Student: The target is the cyanophage baseplate Pam3 plug gp18 domain-containing protein: MLELSLEKLKAQSFSVSLDNQRCDIRLTQYSSFLYMDLTVDGRPVMQGVPCLNNNRMVRYAWLGFRGELFFSDLEGNSDPRWEGLGERYRLWYLSEEENVR

The starting nanobody, numbered sequentially along its chain, is: QVQLVESGGGLVQAGGSLRLSCAASRRASSIKGMAWFRQAPGKEREFVAKIAPSIDMETYGDSVKGRFTISRDNAEYLVYLQMDSLKPEDTAVYYCAAKTSRNRKYLSASLYYWGQGTQVTVSS

Folding the sequences together gives this model.
Amino acid sequence: MLELSLEKLKAQSFSVSLDNQRCDIRLTQYSSFLYMDLTVDGRPVMQGVPCLNNNRMVRYAWLGFRGELFFSDLEGNSDPRWEGLGERYRLWYLSEEENVR
Amino acid sequence: QVQLVESGGGLVQAGGSLRLSCAASRRASSIKGMAWFRQAPGKEREFVAKIAPSIDMETYGDSVKGRFTISRDNAEYLVYLQMDSLKPEDTAVYYCAAKTSRNRKYLSASLYYWGQGTQVTVSS
């Protein structure tokens, strides 16, 4: 399980390689929710998907992402907000191998 | 403590390019990532870019995405910020910052160590 280190920003974009998948991710706070865009190897997988606490992001995605992305709240059970990114609200990657276990 | 020294600032015309460098004054195995921030007069400090090489991750703020590129020289804890297509609104003091560790016991314990800053001025 790998933490994707976030900055405390209303909008941020980052690129990361996850098990030979080149992922481009954008996080944007809009109104009450943080939203995720995910592009894998140049192909959009998720666009404008709300980030909810303890929800596996992949359930909103097409085939084409191996593994799992999810947020955790270290202080409670709330949905992530930009004010707590990288501190209270952490983004995690679980590999396909770890996800089966 | 980590000491950081920025260089490469200066005056440049709009549309031009500039490359900033940041060097750690000592090598430390505890440096986990390096970042650039900037602060214009009368404004709050703004995140620019971050590199976390252990997880091969680069992060950019929206205002610079596609124009700025962060990179690292692995041998010397040198970090560069290549700034292209510069605009007058990029005028600011640019600060290098480093994270040395994250204390998992304290949810707010992430710390940046800061350099002295280097002035970048973009004229129209």

Tutor: Every structure and binding outcome here is a computed prediction, not an experimental measurement.

Student: What do Ile55→Leu and Met57→Pro do in the binder's CDR2?

Tutor: Together they cause a large predicted loss. In the starting design, our baseline, Ile55 touches target Leu2, and Met57 rests on the target's hydrophobic Leu4, Phe14 and Val16. The variant has no reliable placement. Proline may reach that patch poorly or distort the backbone, but the two changes can't be judged separately.

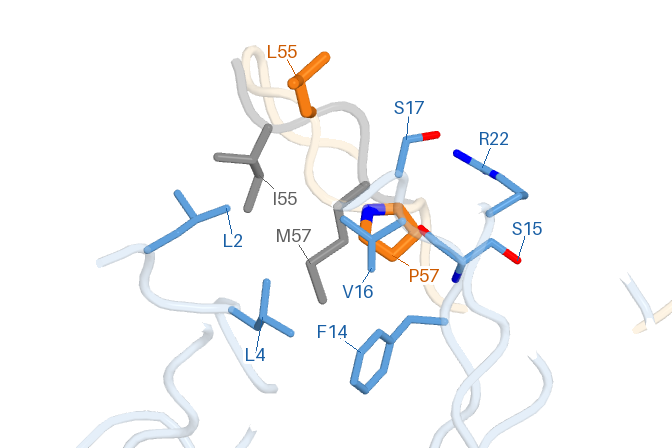
Ile55→Leu and Met57→Pro overlaid on the baseline pose near Leu2, Leu4, Phe14 and Val16, with old side chains gray, new ones orange and target residues blue. These views use one predicted model apiece and draw its polar contacts as dashes; the text goes by what most predictions agree on, which may be fewer bonds.

Student: And Leu111→Tyr, in CDR3?

Tutor: That is a better predicted binder and becomes the baseline. Leu111 has no lasting target contact, whereas tyrosine lies against target Glu7 and hydrogen-bonds to it, a natural pairing of hydroxyl and carboxylate. Binder Tyr112 gives up its own bond to Glu7, while binder Lys99 gains a salt bridge there and a hydrogen bond to target Ser5.

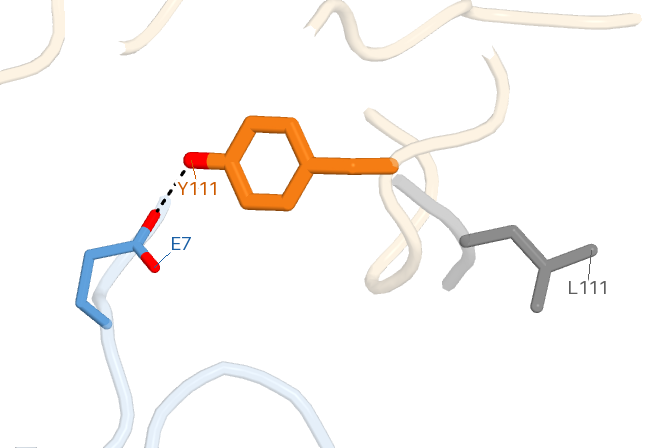
Leu111→Tyr beside target Glu7.

Student: What about Lys50→Arg, Met57→Thr and Tyr106→Gln?

Tutor: The calculation strongly disfavors them, and the baseline stands. Lys50, in CDR2, hydrogen-bonds to target Ser5 and forms a salt bridge with Glu7; Met57 covers the hydrophobic patch; Tyr106, in CDR3, leans on target Arg90. No dependable pose remains. Arginine keeps the charge but alters its shape, and threonine is short and polar, so there are several suspects.

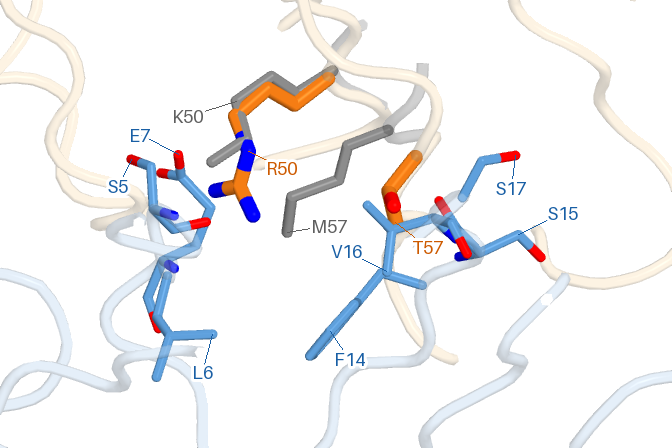
Met57→Thr and Lys50→Arg overlaid on the baseline pose near target Ser5, Glu7, Phe14 and Val16.

Student: How do Lys99→Phe and Tyr111→Lys fare?

Tutor: The variant is expected to be a weaker binder, so it is dropped. Both old residues engage target Glu7, and neither replacement holds a target contact, although binder Tyr112 resumes its bond to Glu7. A positive charge at 111 apparently doesn't guarantee a salt bridge.

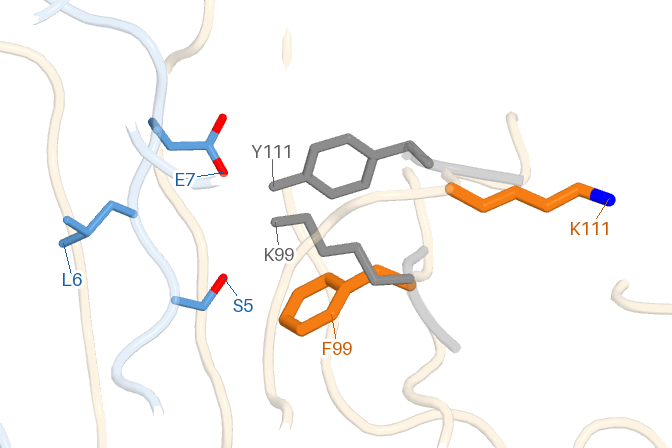
Lys99→Phe and Tyr111→Lys near target Ser5, Leu6 and Glu7.

Student: Suppose we take Pro53→Met with Tyr106→Arg?

Tutor: They bring a predicted gain, and both enter the baseline. Position 53, in CDR2, has no steady contact before or after, and Arg106 loses the tyrosine's packing on target Arg90. Elsewhere, binder Asp56 gains packing and a backbone-to-backbone hydrogen bond with target Ser17, while Lys99 loses its salt bridge. Removing proline might let CDR2 settle along the target's strand, but the changed residues' own contacts don't explain the result.

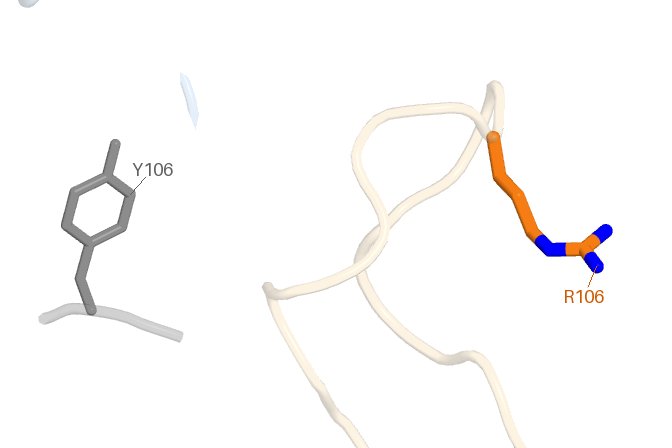
Tyr106→Arg, with the old binder overlaid on the new pose and no target residue near enough to draw.

Student: What does Met57→Tyr do alone?

Tutor: It is predicted to be deleterious, so methionine stays. Tyrosine still covers target Leu4, Phe14 and Val16, and adds packing on Ser5 and a hydrogen bond to its backbone. However, binder Asp56 loses its backbone hydrogen bond to target Arg22. Perhaps the rigid ring nudges its neighbor aside; extra contacts need not mean a better fit.

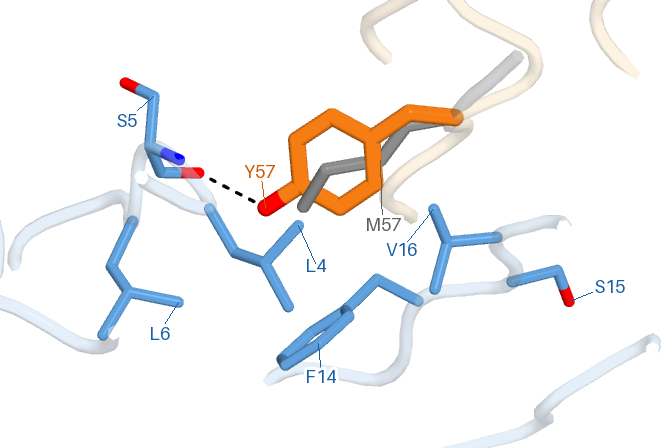
Met57→Tyr among target Leu4, Ser5, Phe14 and Val16.

Student: And Ala109→Gly, in CDR3?

Tutor: The predicted effect is neutral, and alanine is kept. It has no consistent target contact, and glycine only grazes target Gly86. Binder Lys65 gains a hydrogen bond to target Ser13 and Lys99 recovers its salt bridge with Glu7, without a net benefit.

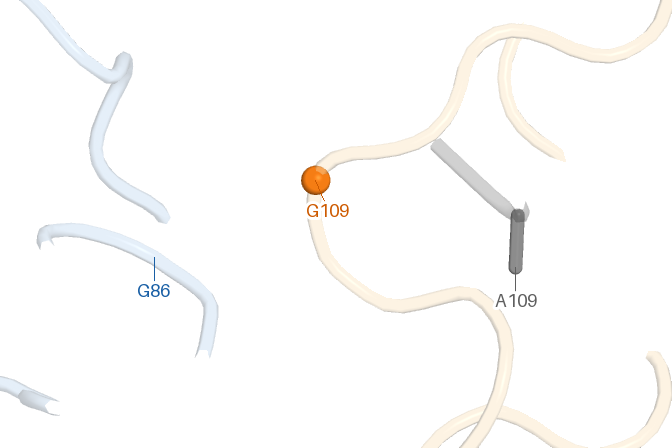
Ala109→Gly near target Gly86.

Student: What happens with Asp56→Glu, Lys99→Arg and Lys105→Ala?

Tutor: Predicted binding is essentially unchanged, and so the baseline holds. Glu56 reproduces aspartate's contacts with target Ser17 and Arg22, salt bridge included, suggesting that either acid fits. Arg99 hydrogen-bonds to target Ser5 where lysine has no firm contact, and CDR3 position 105 stays unengaged.

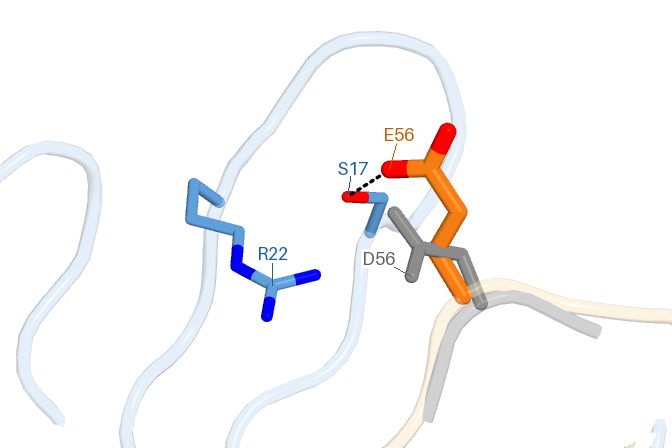
Asp56→Glu beside target Ser17 and Arg22.

Student: How about Met57→Val?

Tutor: That is a far poorer predicted binder, with no trustworthy pose, and it is set aside. Valine is hydrophobic but short and branched near the backbone, so it probably can't span target Leu4, Phe14 and Val16 as methionine does.

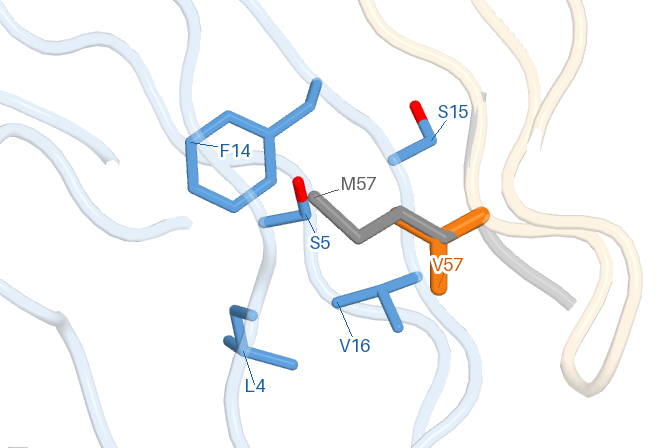
Met57→Val overlaid on the baseline pose near target Leu4, Phe14 and Val16.

Student: And Met57→Ser?

Tutor: The predicted loss is again large, and Met57 remains. The binder has no well-defined placement. Small, polar serine would presumably leave the same hydrophobic patch uncovered.

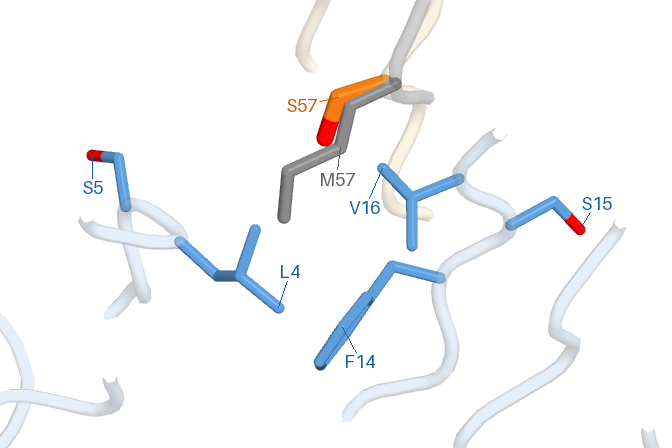
Met57→Ser overlaid on the baseline pose near target Leu4, Phe14 and Val16.

Student: What of Ser54→Tyr, Asp56→Glu and Lys99→Tyr?

Tutor: This variant is expected to be a stronger binder and takes over as the baseline. Ser54, in CDR2, makes no steady contact, but the longer tyrosine hydrogen-bonds to the backbone of target Glu3 and Ser5. Tyr99, unlike the lysine, packs against Ser5. Glu56 keeps its Ser17 contacts and backbone bond to Arg22, though not the salt bridge. Binder Lys50 also settles against Ser5, and Leu107 gains packing and a backbone hydrogen bond with Glu3. A closer hold on the target's N-terminal loop is a plausible explanation, though no single change can be credited.

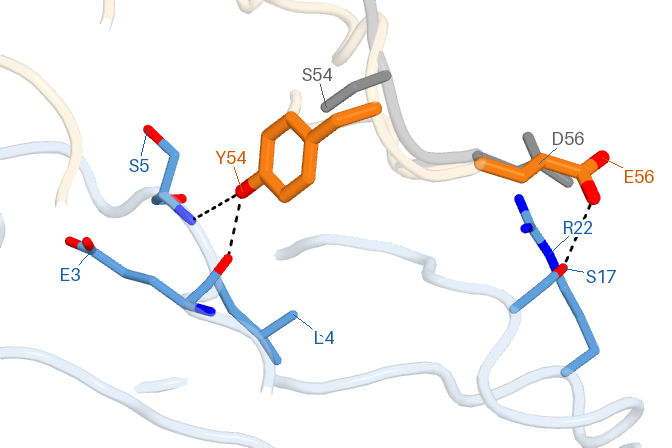
Asp56→Glu and Ser54→Tyr with target Glu3, Ser5, Ser17 and Arg22.

Student: Then what do Tyr54→Phe and Glu56→Leu do?

Tutor: They are disfavored by the calculation and not carried forward. Lacking a hydroxyl, Phe54 loses the bonds to the target's Glu3 and Ser5 backbone. Leu56 keeps the backbone bonds and packing but loses the side-chain hydrogen bond to Ser17. The pose shifts, and binder Tyr99 and Leu107 let go of Ser5 and Glu3, respectively. Either missing polar group could matter.

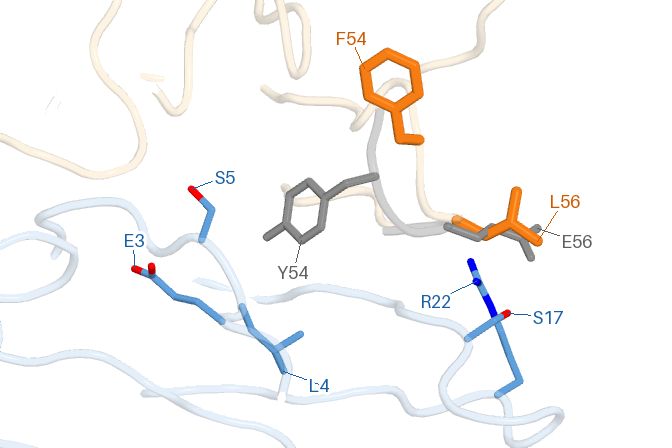
Glu56→Leu and Tyr54→Phe with target Glu3, Ser5, Ser17 and Arg22.

Student: What about Met57→Tyr with Thr59→Glu?

Tutor: The pair is predicted to be strongly deleterious, leaving the baseline in place. Both original CDR2 residues press on target Phe14, and the variant has no reliable pose. Tyr57 alone is a predicted loss in an earlier baseline, and a charge beside that hydrophobic ring may compound it.

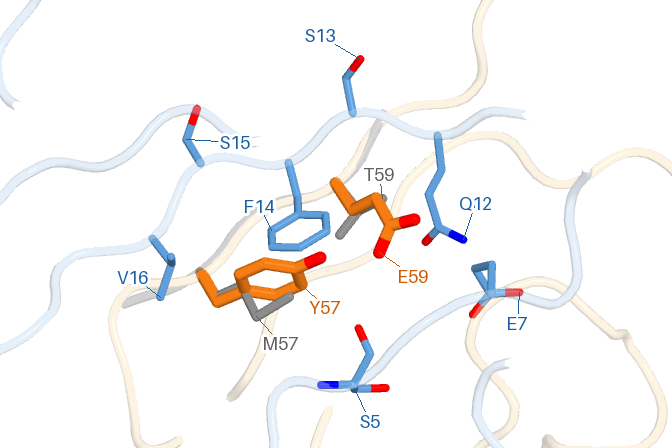
Met57→Tyr and Thr59→Glu overlaid on the baseline pose near target Ser13, Phe14 and Val16.

Student: And Met57→Phe with Tyr99→Phe?

Tutor: They make a much poorer predicted binder, and neither is kept. Phe57 covers methionine's patch and touches target Ser5, but Phe99 loses its contact with Ser5. Binder Tyr54 loses its hydrogen bonds and Glu56 its backbone bond to Arg22, while Asp62 gains contact with target Ala11. The disturbance at 56 echoes Met57→Tyr, hinting that a ring at 57 displaces CDR2, though Phe99 may contribute.

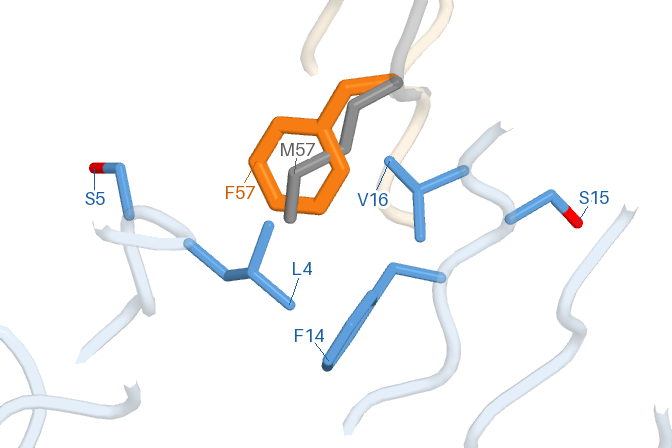
Met57→Phe among target Leu4, Ser5, Phe14 and Val16.

Student: How does Lys50→Trp fare?

Tutor: It brings a large predicted loss, so lysine stays. Lys50 packs against target Ser5 and Glu7, hydrogen-bonding to the former and pairing charges with the latter. With tryptophan, no convincing pose emerges. A bulky, uncharged ring can't make that salt bridge and may crowd the site.

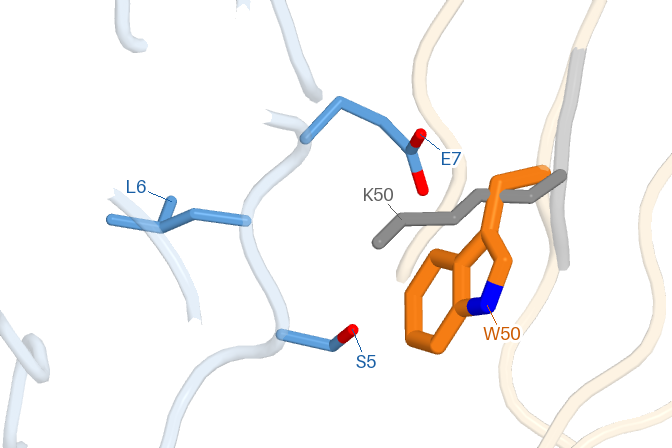
Lys50→Trp overlaid on the baseline pose near target Ser5, Leu6 and Glu7.

Student: What about Arg106→Gly and Tyr111→Arg?

Tutor: Binding is expected to be weaker, and the baseline is retained. Arg106 by now rests on target Leu74, despite lying near the like-charged Arg90, and glycine loses that contact. Arg111, like lysine earlier, fails to take over tyrosine's hold on Glu7. Binder Tyr112 bonds to Glu7 instead, but Leu107 comes away from target Glu3 and Ser5, suggesting a looser CDR3.

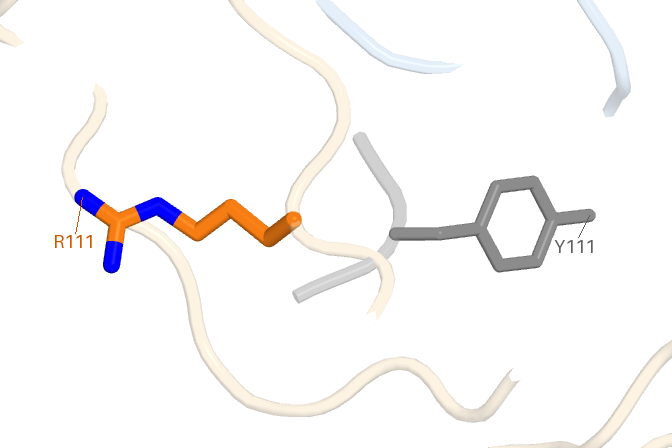
Tyr111→Arg, with the old binder overlaid on the new pose and no target residue near enough to draw.

Student: And Tyr54→Phe, Arg106→Asn and Tyr111→Phe?

Tutor: The calculation heavily disfavors this variant, and it is discarded. None of the new residues keeps a steady contact, so their links to the target's Glu3 and Ser5 backbone, Leu74 and Glu7 disappear. Binder Lys50 and Tyr99 stop packing on Ser5, and Leu107 loses its backbone bond to Glu3, though Tyr112 again bonds to Glu7. The tyrosine hydroxyls seem important, but their effects can't be separated from each other or from Asn106.

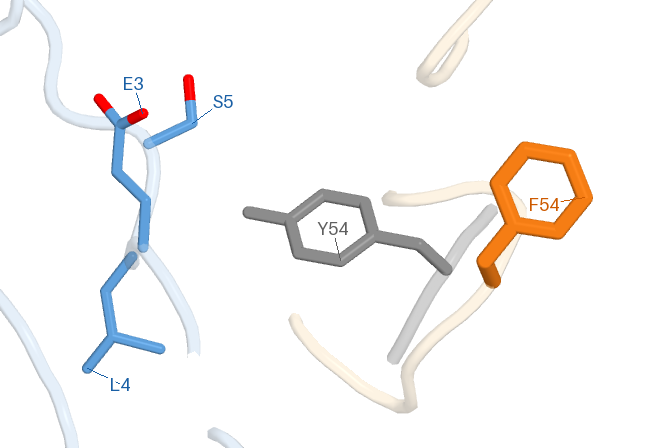
Tyr54→Phe near target Glu3, Leu4 and Ser5.

Student: Which design comes out best overall?

Tutor: The one carrying Pro53→Met, Ser54→Tyr, Asp56→Glu, Lys99→Tyr, Tyr106→Arg and Leu111→Tyr. It is a far better predicted binder than the start, with a confidently modelled interface: QVQLVESGGGLVQAGGSLRLSCAASRRASSIKGMAWFRQAPGKEREFVAKIAMYIEMETYGDSVKGRFTISRDNAEYLVYLQMDSLKPEDTAVYYCAAYTSRNRKRLSASYYYWGQGTQVTVSS

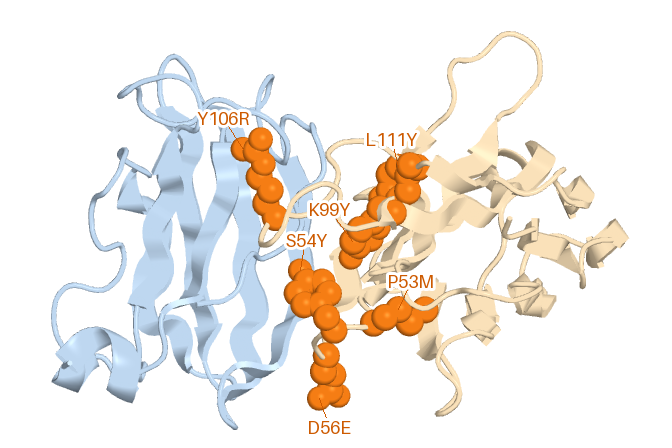
The whole final complex, with the target pale blue, the binder pale orange and side chains that differ from the start as orange spheres.

Student: So what does this target want from a binder?

Tutor: The predictions favor a binder that lies along the target's strand from Ser13 to Ser17, pairing backbones through binder Glu56, Glu58 and Tyr60. Either acid appears to suit position 56. Position 57 wants a long, flexible, hydrophobic side chain over target Leu4, Phe14 and Val16, with methionine the best tried and Thr59 alongside. From the framework, Phe47 rests on target Glu7 and Leu9, and Asp62 pairs with Arg26.

At the target's N-terminal loop, they favor lysine at 50 for Ser5 and Glu7, and tyrosines at 54 and 111, whose hydroxyls can reach the loop's backbone and Glu7. Binder Tyr99 and Leu107 add packing there, although the support for Tyr54 and Tyr99 comes only from combined changes.

They argue against short or aromatic residues at 57 and tryptophan at 50 and, less conclusively, against phenylalanine at 54, 99 or 111, or a positive charge in place of Tyr111.